# Minibinder edits at a helical surface of a tRNA-specific adenosine deaminase

The surface covered by the binder comprised two helical stretches and the nearby loops of tRNA-specific adenosine deaminase from Subtercola sp. Z020. It combined small and nonpolar side chains with several charged ones. The binder was a helical protein of 92 residues.

Target sequence, possibly a single domain of the enzyme: MGAVYATDEQKLDVAKAEAALGAAEGGIPIGAALFSAEGVLLGSGRNRRVQDGDASMHGETNAFRNAGRQRSYRDTVMVTTLSPCWYCSGLIRQFGIGRLVVGDDHNFLGGQQWVAEHGAGLSVVNDPELIGMMGTFIREFPELWNEDIGEV

Starting binder: SRRRLEELRREVLRLLVEVVQRPDVTDAEAALREYRRGLEALRRRYGRSLDDPSVRRAVIFLANMIAARMGASPEEQEEALRRLLREAARRR

Predicted structure:
Amino acid sequence: MGAVYATDEQKLDVAKAEAALGAAEGGIPIGAALFSAEGVLLGSGRNRRVQDGDASMHGETNAFRNAGRQRSYRDTVMVTTLSPCWYCSGLIRQFGIGRLVVGDDHNFLGGQQWVAEHGAGLSVVNDPELIGMMGTFIREFPELWNEDIGEV
Amino acid sequence: SRRRLEELRREVLRLLVEVVQRPDVTDAEAALREYRRGLEALRRRYGRSLDDPSVRRAVIFLANMIAARMGASPEEQEEALRRLLREAARRR
């Protein structure tokens, strides 16, 4: 059994570290992580559009893939640095991921309300660090951001 | 080359680590000043590679991390970034 991440802040720090690694690689600074109900890290990941040329690999999908095959995801917690887009919200909804923790819903608001309306717990942190970093990214690299959200 | 750009991005991250570990650096302005000095040294070694979009993205994000860790507001982070971009552009 790995380390236990007891609080949403501790869990969000894992997603933040992924976002930082993505940025260091020259990518889009969005990270995510999936935890068991007990707070054990199952997998973490980051947006891979730039690094891997894979438009489908957002932070959430990457974290989900890296968590590997689980018998059930219903008691798990998905933590993401930015509100999940529609298809990542669909992943959360499809597998009944029990709770969603969002670091920033200021710079982008995706499907978090739809997910919450269908049974997931929702915690929105709106971390000033994440808001500032993502806001700057969007302002300075709008073409890359627009590409990732289908606005090209 | 791609290998050279990867090396440069690793050097930028290393620079961040060195700056945040400096015990004499206690606020965002001092930290960003040391970061900028290190970036100037990297420009002398790597030249125009520092202008590559992937390197610029890393430089900008890591500058925001420094500022945020030292308590800078989102607005202060943005201003620090603008100063950094202006200095990076002077060598083109």

All structures and binding outcomes described here were computed, and none was measured. Each mutant was made from the running best and compared with it, and every edited residue belonged to the binder. The starting design, which served as the first running best, could not be placed on the target with confidence.

## Mutant 1

Changing alanine 58 to glutamine and glutamine 77 to alanine was predicted to diminish binding. The edits added a polar side chain to helix 3 and removed one from helix 4. Neither parent nor mutant had a reliable placement, so contacts could not explain the decline, and the starting design was kept.

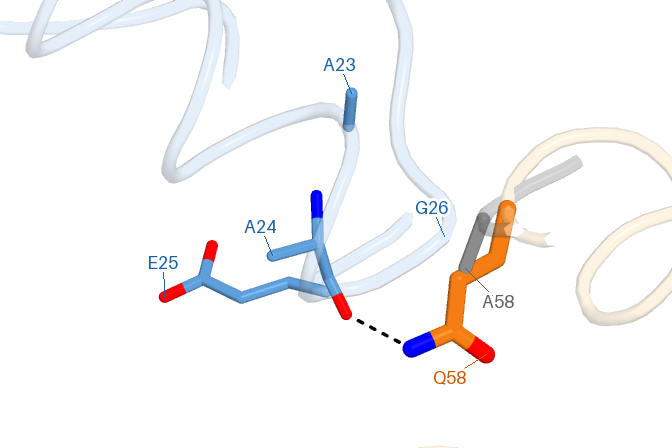
Alanine 58 to glutamine near target Ala23, Ala24, Glu25 and Gly26, with the old side chain gray, the new one orange and target residues blue. In every panel, a dashed line is a polar contact in that particular model; the text counts only contacts that most of the models share.

## Mutant 2

Proline 74 to alanine, paired with glutamine 77 to tryptophan, was inferior by the score. Helix 4 lost a rigid ring and gained a bulky aromatic group, but the binder's position remained uncertain. Both edits were dropped.

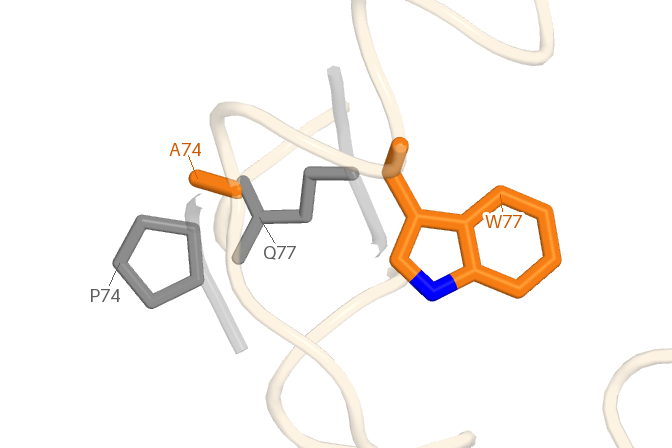
Proline 74 to alanine and glutamine 77 to tryptophan, with the old binder laid onto the new pose and no target residue close enough to draw.

## Mutant 3

With serine 54 changed to glutamate and alanine 58 to glutamine, predicted binding diminished. Longer, polar side chains replaced small ones in helix 3 without yielding a dependable interface. The starting design stayed in place.

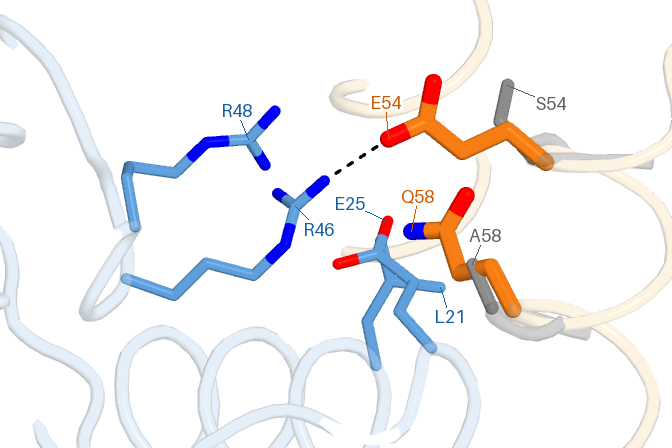
Serine 54 to glutamate and alanine 58 to glutamine near target Leu21, Glu25, Arg46 and Arg48, with the old binder laid onto the new pose.

## Mutant 4

The combination of leucine 13 to tyrosine and arginine 57 to glutamine was inferior by the score. It put an aromatic ring on helix 1 and took a positive charge from helix 3. No trustworthy contacts were available to interpret, and the mutant was set aside.

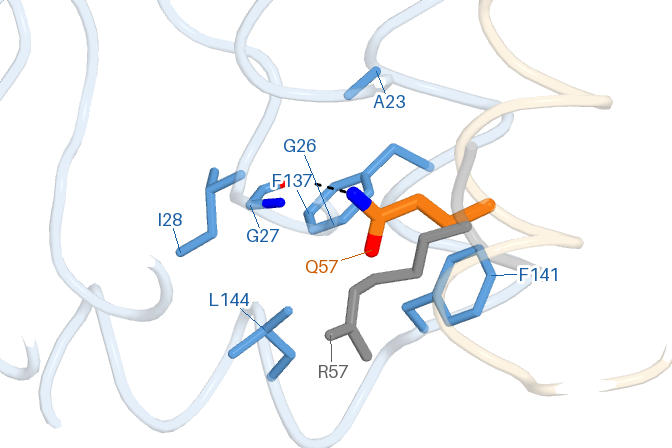
Arginine 57 to glutamine near target Gly26, Phe137, Phe141 and Leu144.

## Mutant 5

Leucine 13 to tyrosine, this time with asparagine 64 to aspartate, was predicted to diminish binding. The second edit gave helix 3 a negative charge with little change in shape. The placement was still unresolved, and neither edit was retained.

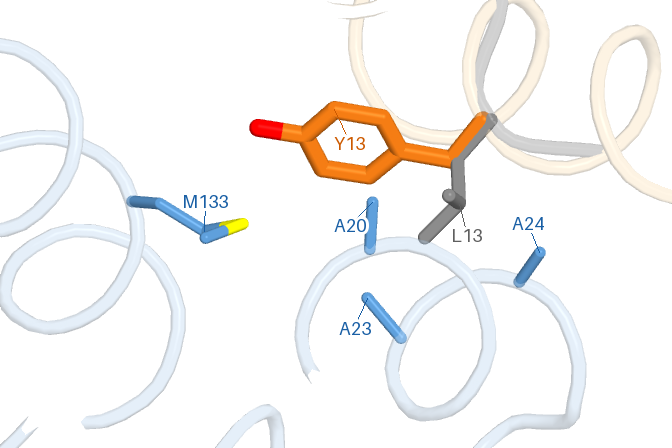
Leucine 13 to tyrosine near target Ala20, Ala23, Ala24 and Met133, with the old binder laid onto the new pose.

## Mutant 6

The single edit of glutamate 78 to lysine was inferior by the score. This charge reversal in helix 4 left the binder without a well-defined site, so the decline had no evident structural cause. The starting design remained the running best.

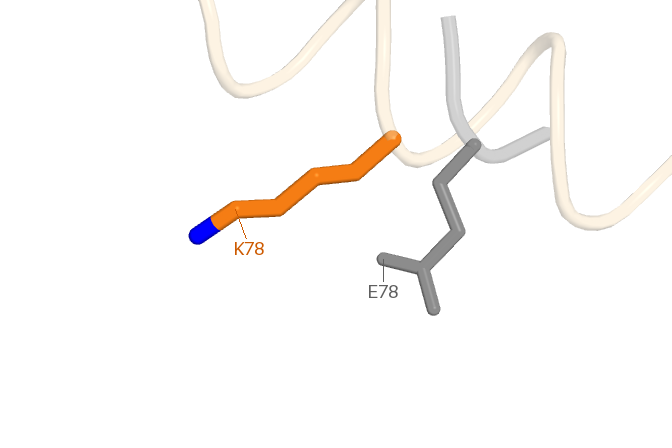
Glutamate 78 to lysine, with the old binder laid onto the new pose and no target residue near enough to show.

## Mutant 7

Changing phenylalanine 61 to isoleucine was predicted to boost binding greatly. Where the parent had no reliable pose, the mutant settled onto the target, with Ile61 of helix 3 nestled against the target's Ala23, Pro29, Met133, Thr136 and Phe137. A compact, branched side chain probably fitted this largely nonpolar hollow better than a broad ring could. The mutant became the running best.

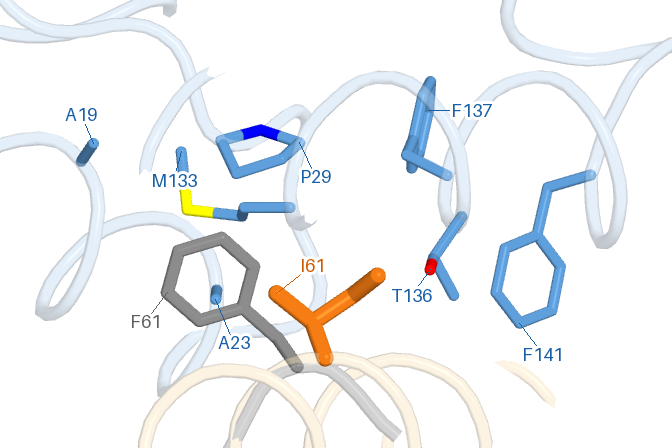
Phenylalanine 61 to isoleucine among target Ala23, Pro29, Met133, Thr136, Phe137 and Phe141.

## Mutant 8

Alanine 30 to glutamate left the score essentially unchanged. Neither side chain at this helix 2 position made lasting contact with the target, which may explain why the added charge was tolerated. The running best was not replaced.

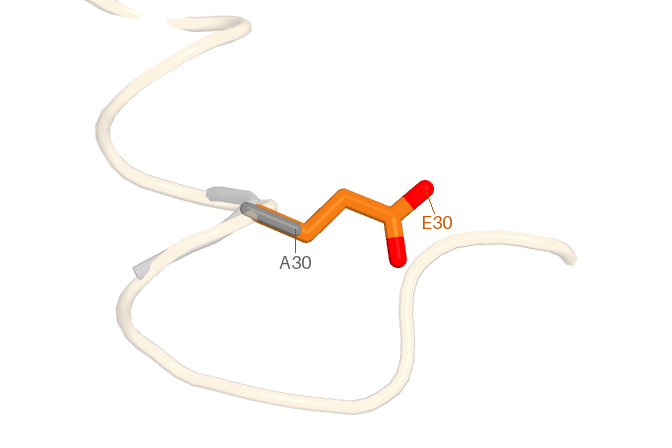
Alanine 30 to glutamate, with no target residue close enough to draw.

## Mutant 9

Together, arginine 57 to lysine and leucine 85 to tyrosine were predicted to diminish binding sharply. Arg57 had hydrogen-bonded to the backbone of the target's Gly26 and lain against that residue, Phe141 and Leu144, whereas Leu85 of helix 4 had only grazed the target's Glu140. The mutant no longer docked convincingly and was discarded. Lysine preserved the charge but lacked arginine's flat, hydrogen-bonding guanidinium group, a plausible cause, although the larger Tyr85 could also have been responsible.

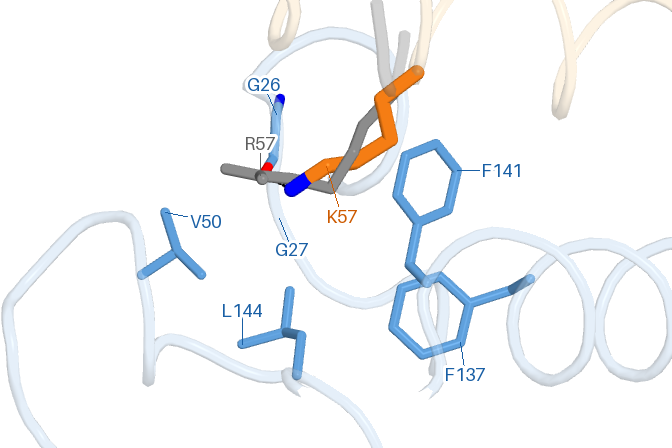
Arginine 57 to lysine near target Gly26, Val50, Phe137, Phe141 and Leu144.

## Mutant 10

Alanine 30 to glutamate, combined with leucine 84 to phenylalanine, was far superior by the score. Neither position touched the target steadily before or after. Elsewhere, the binder's Ile61 gained contact with target Phe141, and its Pro74 with target Ile131. Its Arg9 lost a hydrogen bond to the backbone of target Glu25, and its Arg57 stopped packing against target Gly26 while keeping the hydrogen bond.

Because Glu30 alone had made no difference, the gain pointed to Phe84, by itself or in concert with Glu30. The larger ring in helix 4 may have adjusted the binder's internal packing and hence its seating. Both edits were carried forward.

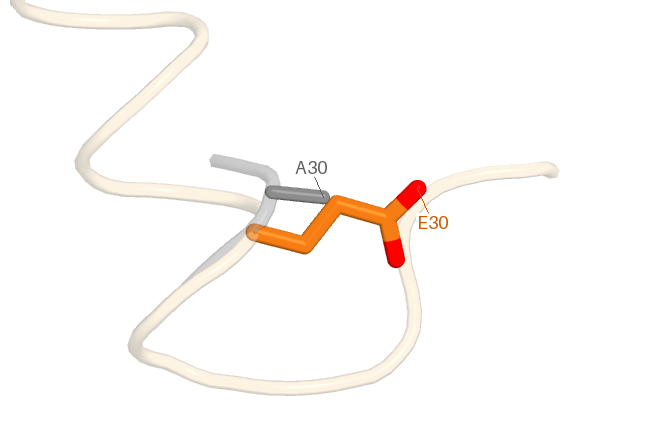
Alanine 30 to glutamate in the double mutant, with no target residue within drawing range.

## Mutant 11

Predicted binding diminished greatly when leucine 13 was changed to phenylalanine and arginine 57 to serine. Leu13 had rested on the target's Ala24, and Arg57 had linked the target's Gly26 backbone with Phe141 and Leu144. The pose now became unreliable. Serine was probably too short to span those partners, and phenylalanine may have crowded Ala24, but the effects could not be separated. Neither edit was kept.

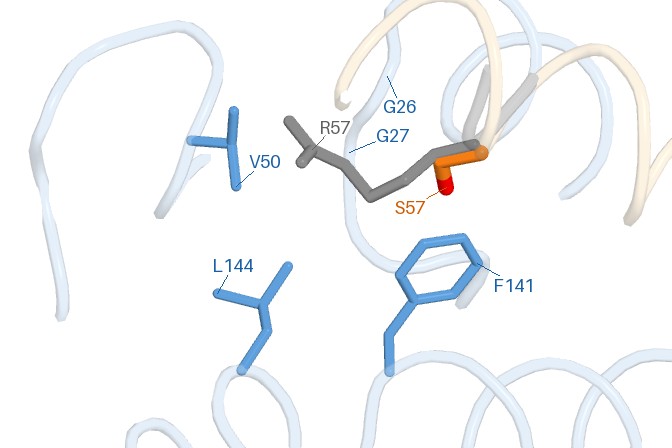
Arginine 57 to serine near target Gly26, Val50, Phe141 and Leu144.

## Mutant 12

Serine 54 to glutamate with alanine 58 to phenylalanine was far inferior by the score. Ser54 had brushed the target's Glu25 and Gly26, while Ala58 had sat against its Ala24. The mutant lacked a credible placement and was rejected. Contact between alanines leaves little room for a ring, and Glu54 may also have been repelled by target Glu25.

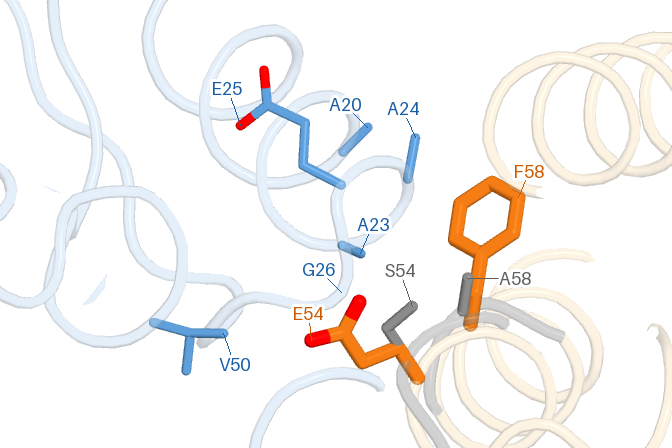
Serine 54 to glutamate and alanine 58 to phenylalanine near target Ala20, Ala23, Ala24, Glu25 and Gly26.

## Mutant 13

Changing arginine 9 to isoleucine and glutamate 78 to aspartate was predicted to diminish binding substantially. Like the arginine before it, Ile9 of helix 1 lay against the target's Ala24 and Glu25. Asp78 retained the salt bridge to target Arg139 but not glutamate's packing against it, and the binder's Pro74 lost touch with target Ile131. These modest changes did not readily explain so large a decline, though removing a positive charge near target Glu25 may have contributed. The running best stood.

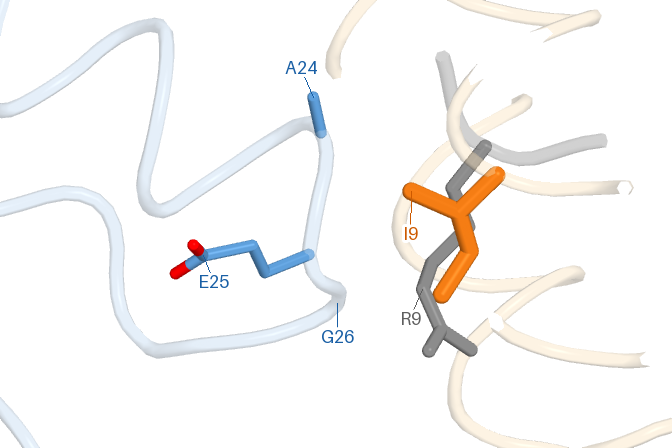
Arginine 9 to isoleucine beside target Ala24, Glu25 and Gly26.

## Mutant 14

The mutant carrying arginine 57 to leucine and arginine 69 to asparagine was far inferior by the score. Arg57 had engaged the target's Gly26, Phe141 and Leu144, and Arg69, further along helix 3, had formed a salt bridge with target Glu129. No dependable pose remained. Leucine's side chain could not donate a hydrogen bond, and neutral asparagine could not form a salt bridge, so either loss might have mattered. Both arginines were kept.

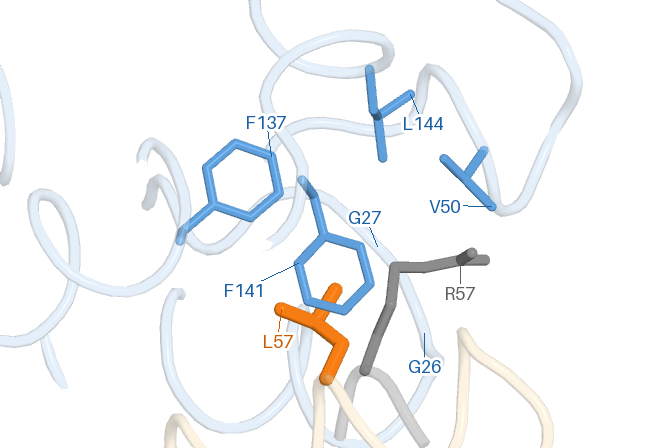
Arginine 57 to leucine near target Gly26, Phe137, Phe141 and Leu144.

## Mutant 15

Proline 74 to tyrosine was predicted to diminish binding. The proline had fitted against the target's Pro128 and Ile131, whereas tyrosine met only Ile131. The binder's Arg9 also lost its packing with target Ala24, and its Asn64 with target Thr136. These distant losses suggested that replacing the compact, rigid ring had shifted the whole binder. Proline was retained.

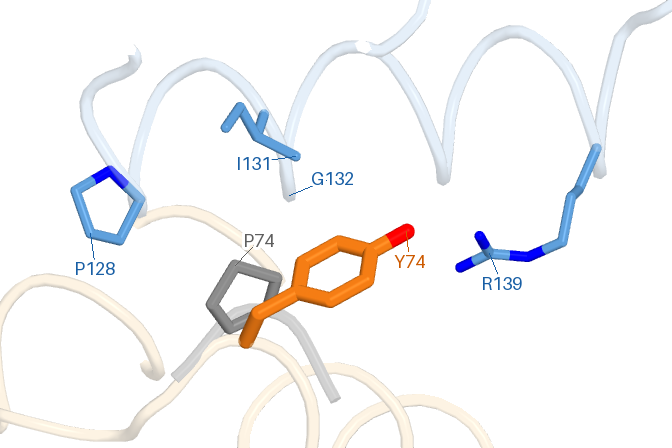
Proline 74 to tyrosine near target Pro128, Ile131, Gly132 and Arg139.

## Mutant 16

Arginine 56 to asparagine was far inferior by the score. Arg56 had made no persistent contact with the target, yet the mutant could not be positioned reliably, so direct contacts did not explain the result. Asparagine favors helices less than arginine does and may have unsettled helix 3 beside the binder's Arg57. The edit was dropped.

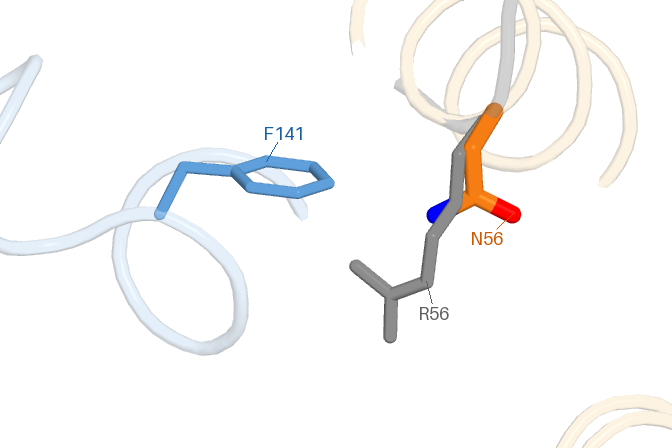
Arginine 56 to asparagine near target Phe141, with the mutant laid onto the earlier design's pose.

## Mutant 17

Glutamate 78 to alanine, together with arginine 82 to lysine, was predicted to boost binding. Glu78 had packed against the target's Arg139 and formed a salt bridge with it, while Ala78 made only glancing contact. Arg82, also in helix 4, had held a positive charge close to that same target arginine, whereas Lys82 made no steady contact. Relief of this repulsion may have outweighed the lost salt bridge, although neither edit was tested alone. Both were carried forward.

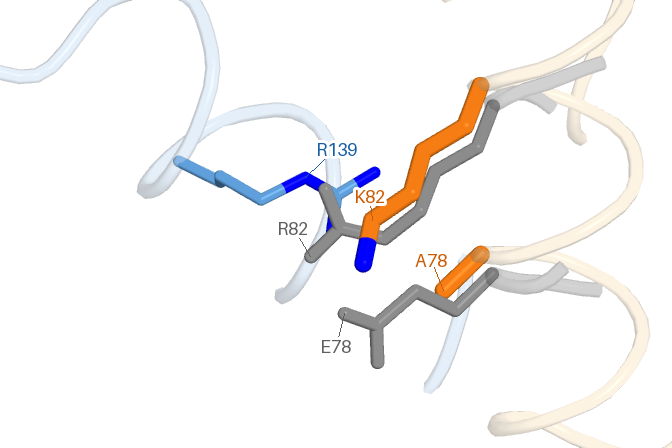
Glutamate 78 to alanine and arginine 82 to lysine beside target Arg139.

## The best design and what the target favors

Mutant 17 was the best overall, far superior to the start by the score and with a confidently predicted interface. It carried Glu30, Ile61, Ala78, Lys82 and Phe84.

Final binder: SRRRLEELRREVLRLLVEVVQRPDVTDAEEALREYRRGLEALRRRYGRSLDDPSVRRAVIILANMIAARMGASPEEQAEALKRFLREAARRR

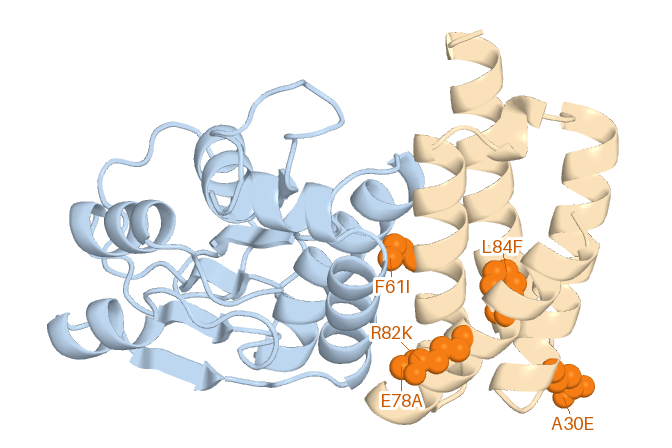
The final complex, with the target pale blue, the binder pale orange and side chains that differ from the start shown as orange spheres.

The predictions favored an interface centered on binder helix 3, with a compact hydrophobic residue at position 61. Isoleucine there met the target's Ala23, Pro29, Met133, Thr136, Phe137 and Phe141. Around it, binder Ile60 contacted target Phe141, Met65 contacted target Ala20 and Met133, and Leu81 contacted target Thr136. The target's Ala24 was covered by the binder's Arg9, Leu13, Ala58 and Leu62, and Pro74 suited the target's Pro128 and Ile131.

Polar contacts complemented this packing. Binder Arg57 reached the target's Gly26 backbone while lying against Phe141 and Leu144, and every mutant that replaced it fared worse, though each carried a second edit. Binder Asn64 hydrogen-bonded to target Thr136, Gln77 bonded to the backbone of target Pro128, and Arg69 paired with target Glu129.

The predictions argued against aromatic bulk at binder positions 61 and 74 and, less firmly because the edits were paired, at 13 and 58. Near target Arg139, they favored Ala78 with Lys82 over a salt bridge accompanied by a close positive charge. They also favored keeping Arg56 and, alongside Glu30, Phe84, although none of these touched the target steadily.